Q: The target is a bacterial DUF4202 domain-containing protein, with this sequence: MTSSDPDRERLTAAYVAIDAANAEDPRREAGAGGEELPRELLYGRRMTAWLERLYPEAGTALRLAARAQHIRRWEIPRRDYPDGRTGYLRWRRELQRRHAGHAAAILAGVGYPPETIERVRALLQKQGAGRDPDVARLEDAICLVFLESELTAFVARHPSEKIVEILRKTWVKMTPVGQAAARRLALPEPLGDLLAEALGEAGLASASPEGSNSPGLELPAMRANDKC

The starting minibinder is: MKVKDLSKEDKELYKEIIQIYLEIRKEGLSDKEAKKMGKAEIIFRLGADFDKEMADFLKKIFDEFLEAYQNGEYDLNQ

Predicted structure:
Amino acid sequence: MTSSDPDRERLTAAYVAIDAANAEDPRREAGAGGEELPRELLYGRRMTAWLERLYPEAGTALRLAARAQHIRRWEIPRRDYPDGRTGYLRWRRELQRRHAGHAAAILAGVGYPPETIERVRALLQKQGAGRDPDVARLEDAICLVFLESELTAFVARHPSEKIVEILRKTWVKMTPVGQAAARRLALPEPLGDLLAEALGEAGLASASPEGSNSPGLELPAMRANDKC
Amino acid sequence: MKVKDLSKEDKELYKEIIQIYLEIRKEGLSDKEAKKMGKAEIIFRLGADFDKEMADFLKKIFDEFLEAYQNGEYDLNQ
């Protein structure tokens, strides 16, 4: 469609505003070209890229939710909350409140109607996980960003059996679409061998079929657990 | 412990748990399935998948809160 399409123009304006918010992330990460970029800016772009690759017909709310997935996440670090269950729950709920609030303000500012804003809020909060196909599609993108861009950092800090456990949990949370894309990733060793082990495919012999239906919820939504 | 004695954050968690349960029941699923799926959903929403102790805690309070709600002990106005 042309650049005069109002719906496309509004989506672009929303992406620009979300990116501007995330460009303030003081944490840096090397991008594809080696340049240091704000970490949450990269994350939002990776989410959009994976969602478009997996689901080119994704609706507007799902695209917005993917881009805003970690909007301003660095402002609520886990370390600011007490250790233990109570502190973790307070941290997680504050994250949910802040992500939804920032996204809603931006989307209202670019002119999205309340219905779209509420749909994005529900997706960001993962409402209806296990029942809403768009939550599953969002989770596929989250898992693929994790596998492609973030898992390598965990390999250096954890024993192989922990990495295998993480891979099993990641795998069972994806739809068949996400799983097919994960198999095509060019994972650096030892991750390729560890994935084969996680799937029961050492020597390419078997995979467990049981993990295909539960939301992949132990996974990258934690964004490598800021506390770890 | 009564819902009204909980912190604001804990009251919001109890409200969230009941809303999840009721939404699943509204879709026509049984009490048993709504409890199972609802536990998975709250664990997913709060990112507790890598923390077995937190996941087990959330399952336990899901049951406790739902029981309180069904016995008329839940107060959504707090």

A: Every structure and outcome here comes from computation, not from measured binding.

Q: What do L29Y and M54Y do to the binder?

A: Predicted binding is stronger, and this variant becomes the current lead. Loop position 29 has no steady target contact before or after. In helix 3, Y54 keeps methionine's packing against target R85 and Y88 but loses L89. Binder L46 gains contact with target R93, and binder F50 a backbone hydrogen bond with target K169. Neither change can be credited alone.

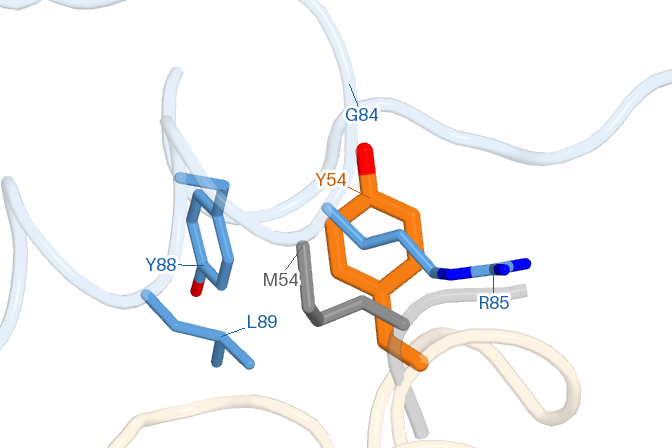
M54Y near target R85, Y88 and L89, with the old side chain gray, the new one orange and target residues blue. These views use one predicted model apiece and draw its polar contacts as dashes; the description keeps to bonds found in a majority of the models.

Q: What about I24D, in helix 1?

A: It makes predicted binding much weaker, and the binder has no reliable placement. I24 rests against target R131. Aspartate could in principle pair with arginine, but this spot probably needs nonpolar surface against the arginine's long side chain.

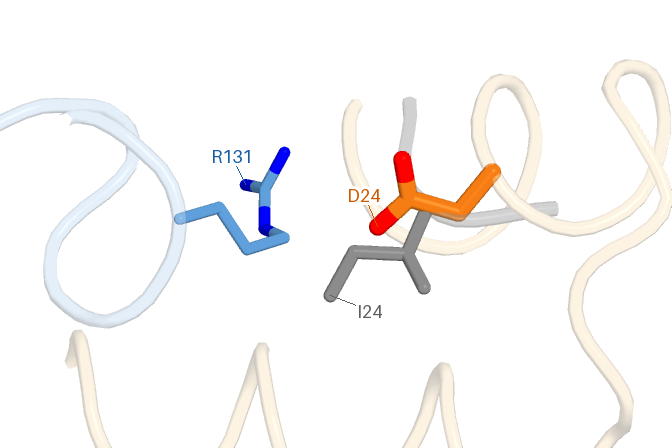
I24D overlaid on the earlier pose, beside target R131.

Q: And E41N with Y54M?

A: Predicted binding falls sharply. In helix 2, E41 forms a salt bridge with target R131 and hydrogen-bonds to the backbone of target G128. The shorter, neutral asparagine trades these for a backbone bond to target A129. M54 regains target L89, so the lost salt bridge is the likelier cause.

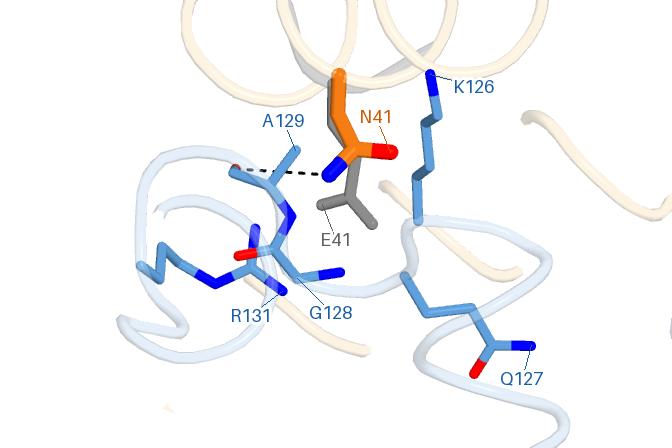
E41N beside target G128, A129 and R131.

Q: How do E16D, E41Q, F44Q and F57V fare?

A: Predicted binding is far weaker, with no dependable model of the complex. Glutamine removes the charge that binder E41 offers target R131. Also replaced are the binder's rings at F44, against target K126, A129 and E139, and F57, against target R85 and L89. Their separate effects are unknown.

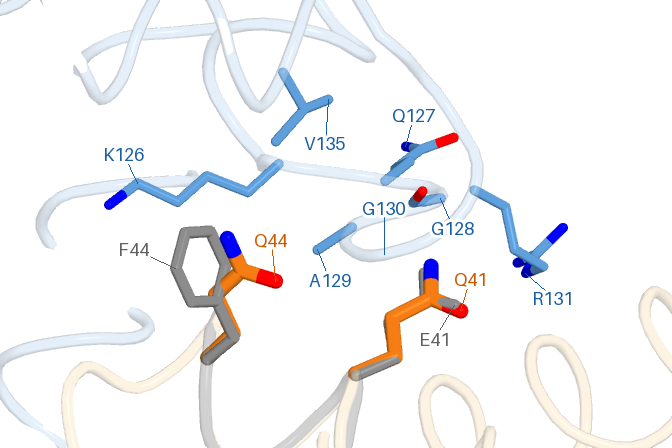
F44Q and E41Q overlaid on the earlier pose, near target K126, A129 and R131.

Q: What happens with A48I, in the loop after helix 2?

A: Binding is predicted to be much weaker, and no trustworthy pose emerges. A48 only grazes target Y88 and L89. A bulky, branched isoleucine may crowd them or distort the binder's loop.

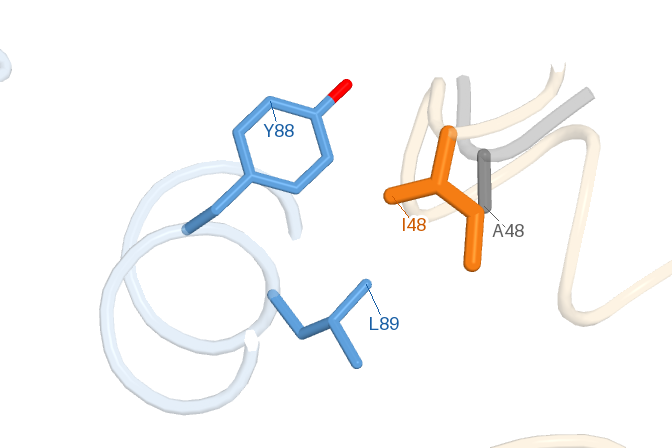
A48I overlaid on the earlier pose, near target Y88 and L89.

Q: Take L13A, R45L, G47N and Y54F together.

A: They weaken predicted binding greatly, leaving the placement uncertain. In the lead, L13 lies against target R93, R45 against target K126 and Q127, and Y54 against target R85 and Y88. Binder G47 makes a backbone hydrogen bond with target Y88, perhaps using a conformation that suits glycine. No single cause is isolated.

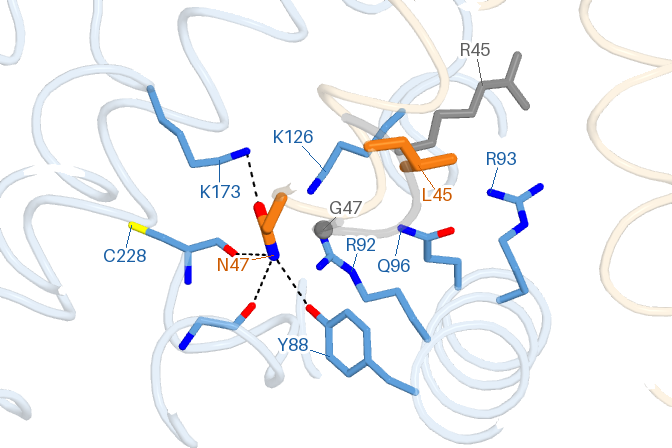
R45L and G47N near target Y88, Q96 and K126.

Q: And E9I, R45M, D49E and L58N?

A: This variant has weaker predicted binding. Binder I9 loses contact with target R90, while M45 keeps target Q96 and K126 but releases Q127. Binder E49 still pairs with target K173, yet brings its negative charge near target E139. Binder N58 swaps packing on target L89 for a hydrogen bond to Y88. The backbone bonds of binder G47 and F50 also disappear, so the cost may be shared.

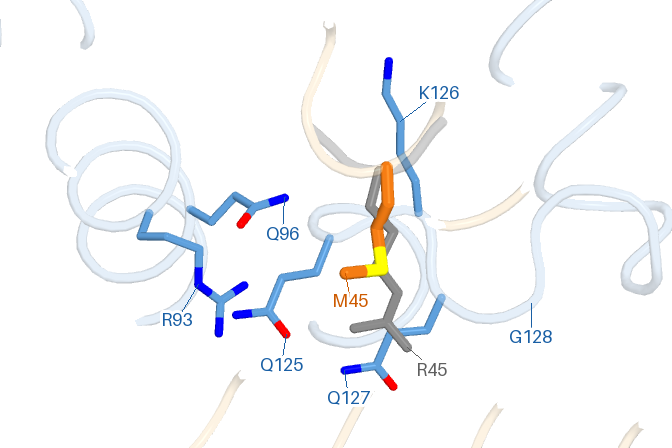
R45M near target Q96, K126 and Q127.

Q: What does F44T do by itself?

A: Predicted binding is stronger, making this the current lead. Threonine in helix 2 still packs against target K126 and A129 but no longer reaches E139. A small polar group may suit these charged surroundings better than an aromatic ring. That is an inference, since the contacts themselves show only losses.

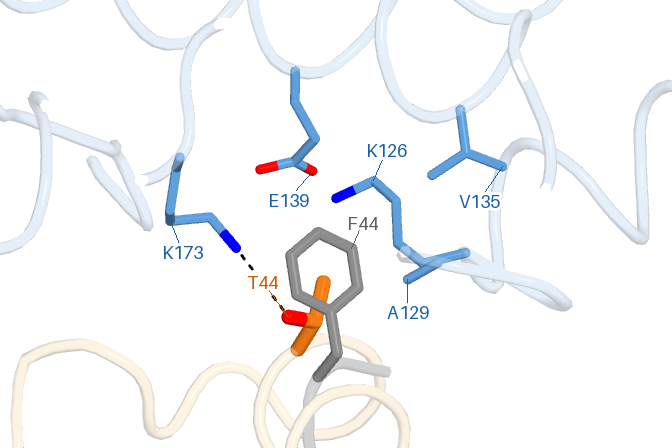
F44T near target K126, A129 and E139.

Q: What comes of I24V, E41L, F50I and F57I?

A: Predicted binding is far weaker, without a convincing pose. The binder gives up E41's salt bridge and trims I24, both at target R131. It also loses the F50 ring against target K169, T170 and P220, and the F57 ring against target R85 and L89. Any of these could contribute.

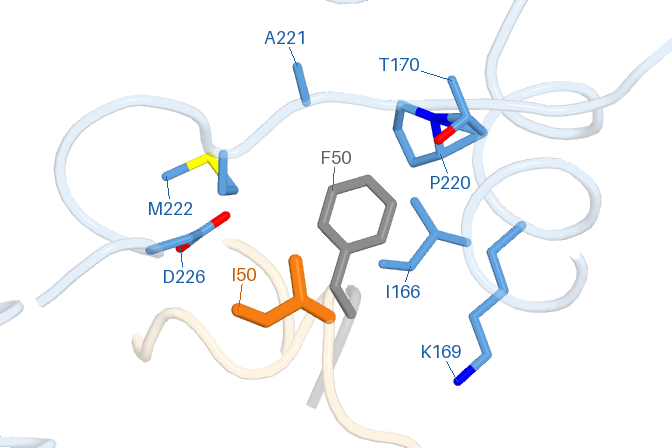
F50I overlaid on the earlier pose, near target K169, T170 and P220.

Q: How about Y54M, A55S, E67K and A68L, all in helix 3?

A: Together they strengthen predicted binding, and this becomes the current lead. M54 stays against target R85 and Y88, losing tyrosine's contact with target G84. The other changed positions make no steady target contact, while binder E9 gains target T86. The contacts don't explain the improvement, but it supports suspecting E41N in the earlier variant with Y54M.

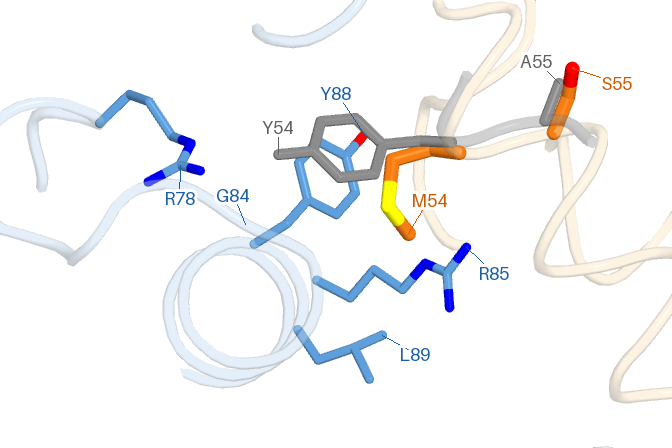
Y54M and A55S, with target G84, R85 and Y88.

Q: What is the effect of L13F, in helix 1?

A: Predicted binding is weaker. Leucine only brushes target L89 and R93, whereas phenylalanine packs against R93. However, binder E12 loses its salt bridge to that arginine, and binder E9 loses packing on target T86 and R90. The ring may disturb more useful neighbouring contacts.

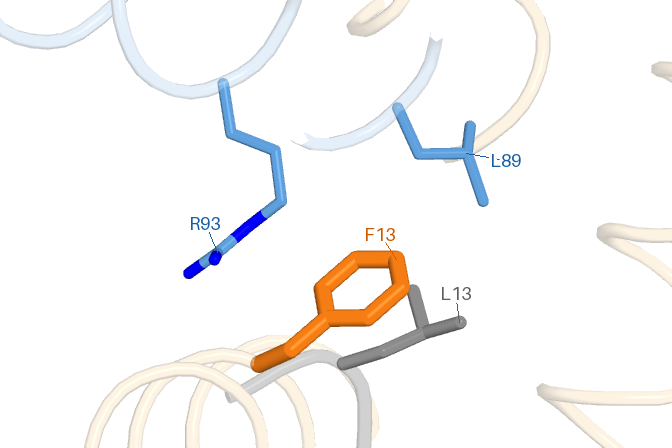
L13F near target L89 and R93.

Q: And E9I with A48T?

A: Weaker binding is predicted, and the pose shifts. E9 packs against target T86, L89 and R90 and forms a salt bridge with R90; isoleucine retains only the R90 packing. Binder T48 presses on target Y88, while binder L46 loses its backbone bond to that residue. Lost charge and loop crowding are both plausible causes.

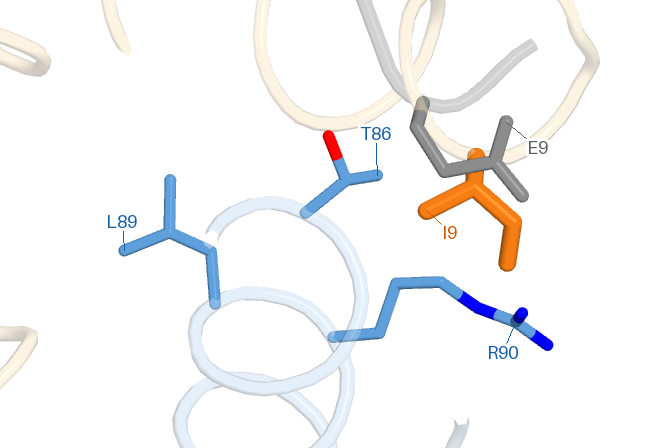
E9I near target T86, L89 and R90.

Q: Where do E16Y and D49A leave things?

A: With weaker predicted binding. Binder Y16 packs against target R93 instead of forming a salt bridge, and binder E12's bridge to R93 goes too. In the loop, A49 cannot pair with target K173 as aspartate does. Extra helix 3 packing on target L89 apparently fails to compensate.

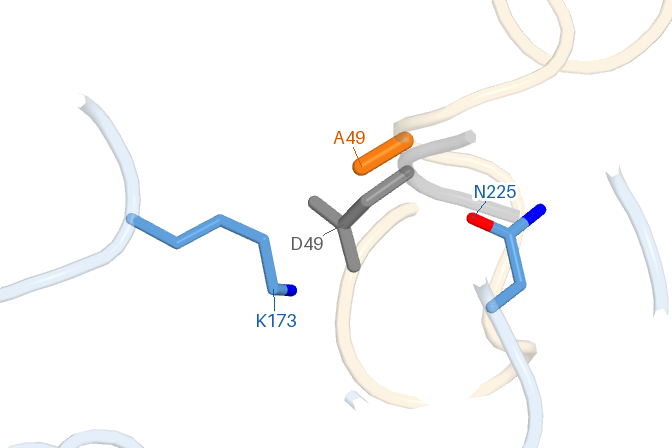
D49A near target K173 and N225.

Q: What about E41H alone?

A: Predicted binding becomes much weaker, and the complex cannot be modelled reliably. This isolates binder position 41. Histidine lacks glutamate's negative charge and flexible reach, which probably let it engage both target R131 and the G128 backbone.

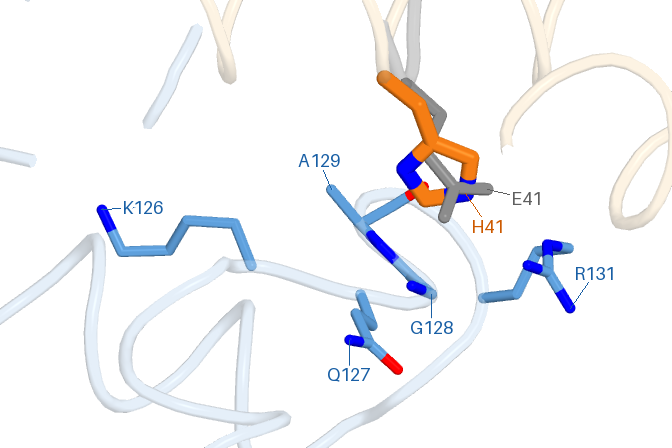
E41H overlaid on the earlier pose, near target G128 and R131.

Q: How does the binder respond to E16L, E41V, R45E and F57E?

A: Its predicted binding is far weaker, with no settled placement. R45E might ease repulsion from nearby target R131, but the variant also removes the acids that pair with target R93 and R131, and the ring against target R85. Losing E41 may be enough to explain it.

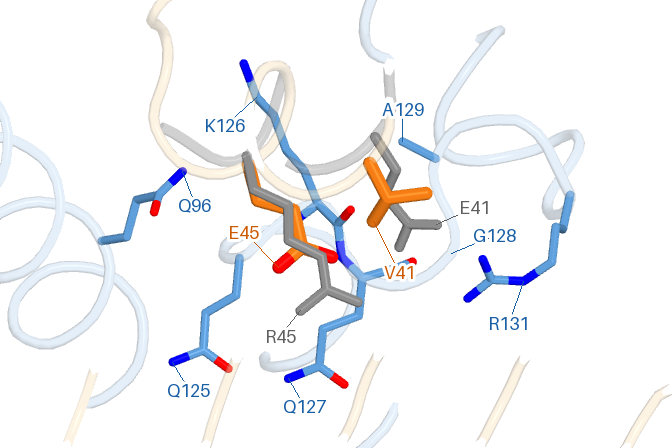
R45E and E41V near target K126, Q127 and R131.

Q: And E12K, E27Y, T44V and D49V?

A: There is a large drop in predicted binding. Binder positions 12, 27 and 49 lose their salt bridges to target R93, R131 and K173, respectively. Binder V44 keeps threonine's contacts, and V49 packs against target K169 and K173. Since E41 remains, the other acids probably matter too.

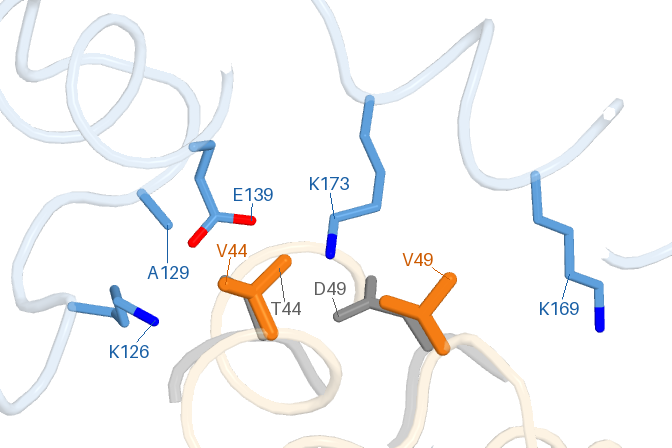
T44V and D49V near target K126, A129, K169 and K173.

Q: What do E41S and F57Q give?

A: Much weaker predicted binding, with no credible pose. Serine is short and uncharged, so it cannot replace binder E41's salt bridge to target R131, and glutamine removes the ring against target R85. The result fits the other changes at 41, though F57Q may contribute.

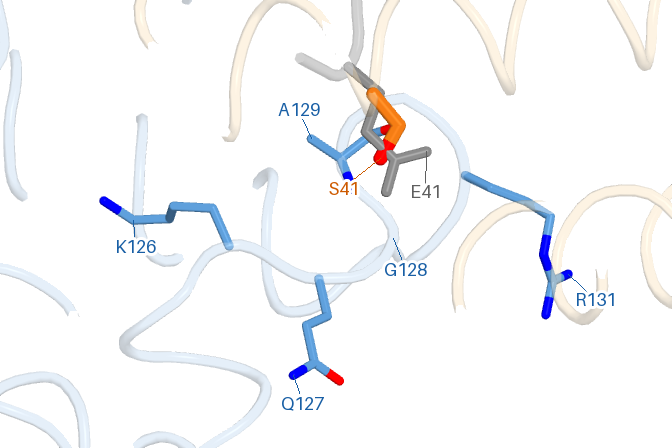
E41S overlaid on the earlier pose, near target G128 and R131.

Q: Which design is best overall?

A: The current lead, with L29Y, F44T, A55S, E67K and A68L, and position 54 back to methionine. Its predicted binding is far stronger than the start's, and its interface is modelled with confidence.

Its sequence is: MKVKDLSKEDKELYKEIIQIYLEIRKEGYSDKEAKKMGKAEIITRLGADFDKEMSDFLKKIFDEFLKLYQNGEYDLNQ

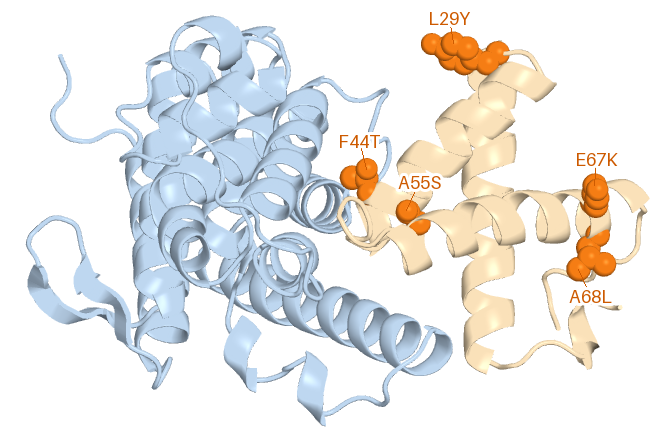
The final complex, with the target pale blue, the binder pale orange and side chains that differ from the start as orange spheres.

Q: What does this target want from a binder?

A: The predictions favor acidic side chains facing its arginines and lysines. Binder E41, at target R131 and G128, has the best support: every variant replacing it has much weaker predicted binding. Binder E27 also pairs with target R131, E9 with R90, E12 and E16 with R93, and D49 with K173, though the evidence for these comes from combined changes.

Alongside those charges, the predictions favor nonpolar binder I24 against target R131, and threonine over phenylalanine at binder 44, beside target K126 and A129. Binder R45, L46 and G47 supply backbone hydrogen bonds with target Q96, R92 and Y88. Binder F50 packs around target K169 and T170, F57 against target R85, and methionine or tyrosine at 54 against target R85 and Y88, though none is tested alone.

On the binder, the predictions argue against removing the paired acids, putting aspartate at 24, or adding bulk at 13 or 48, where extra packing can accompany the loss of polar contacts nearby.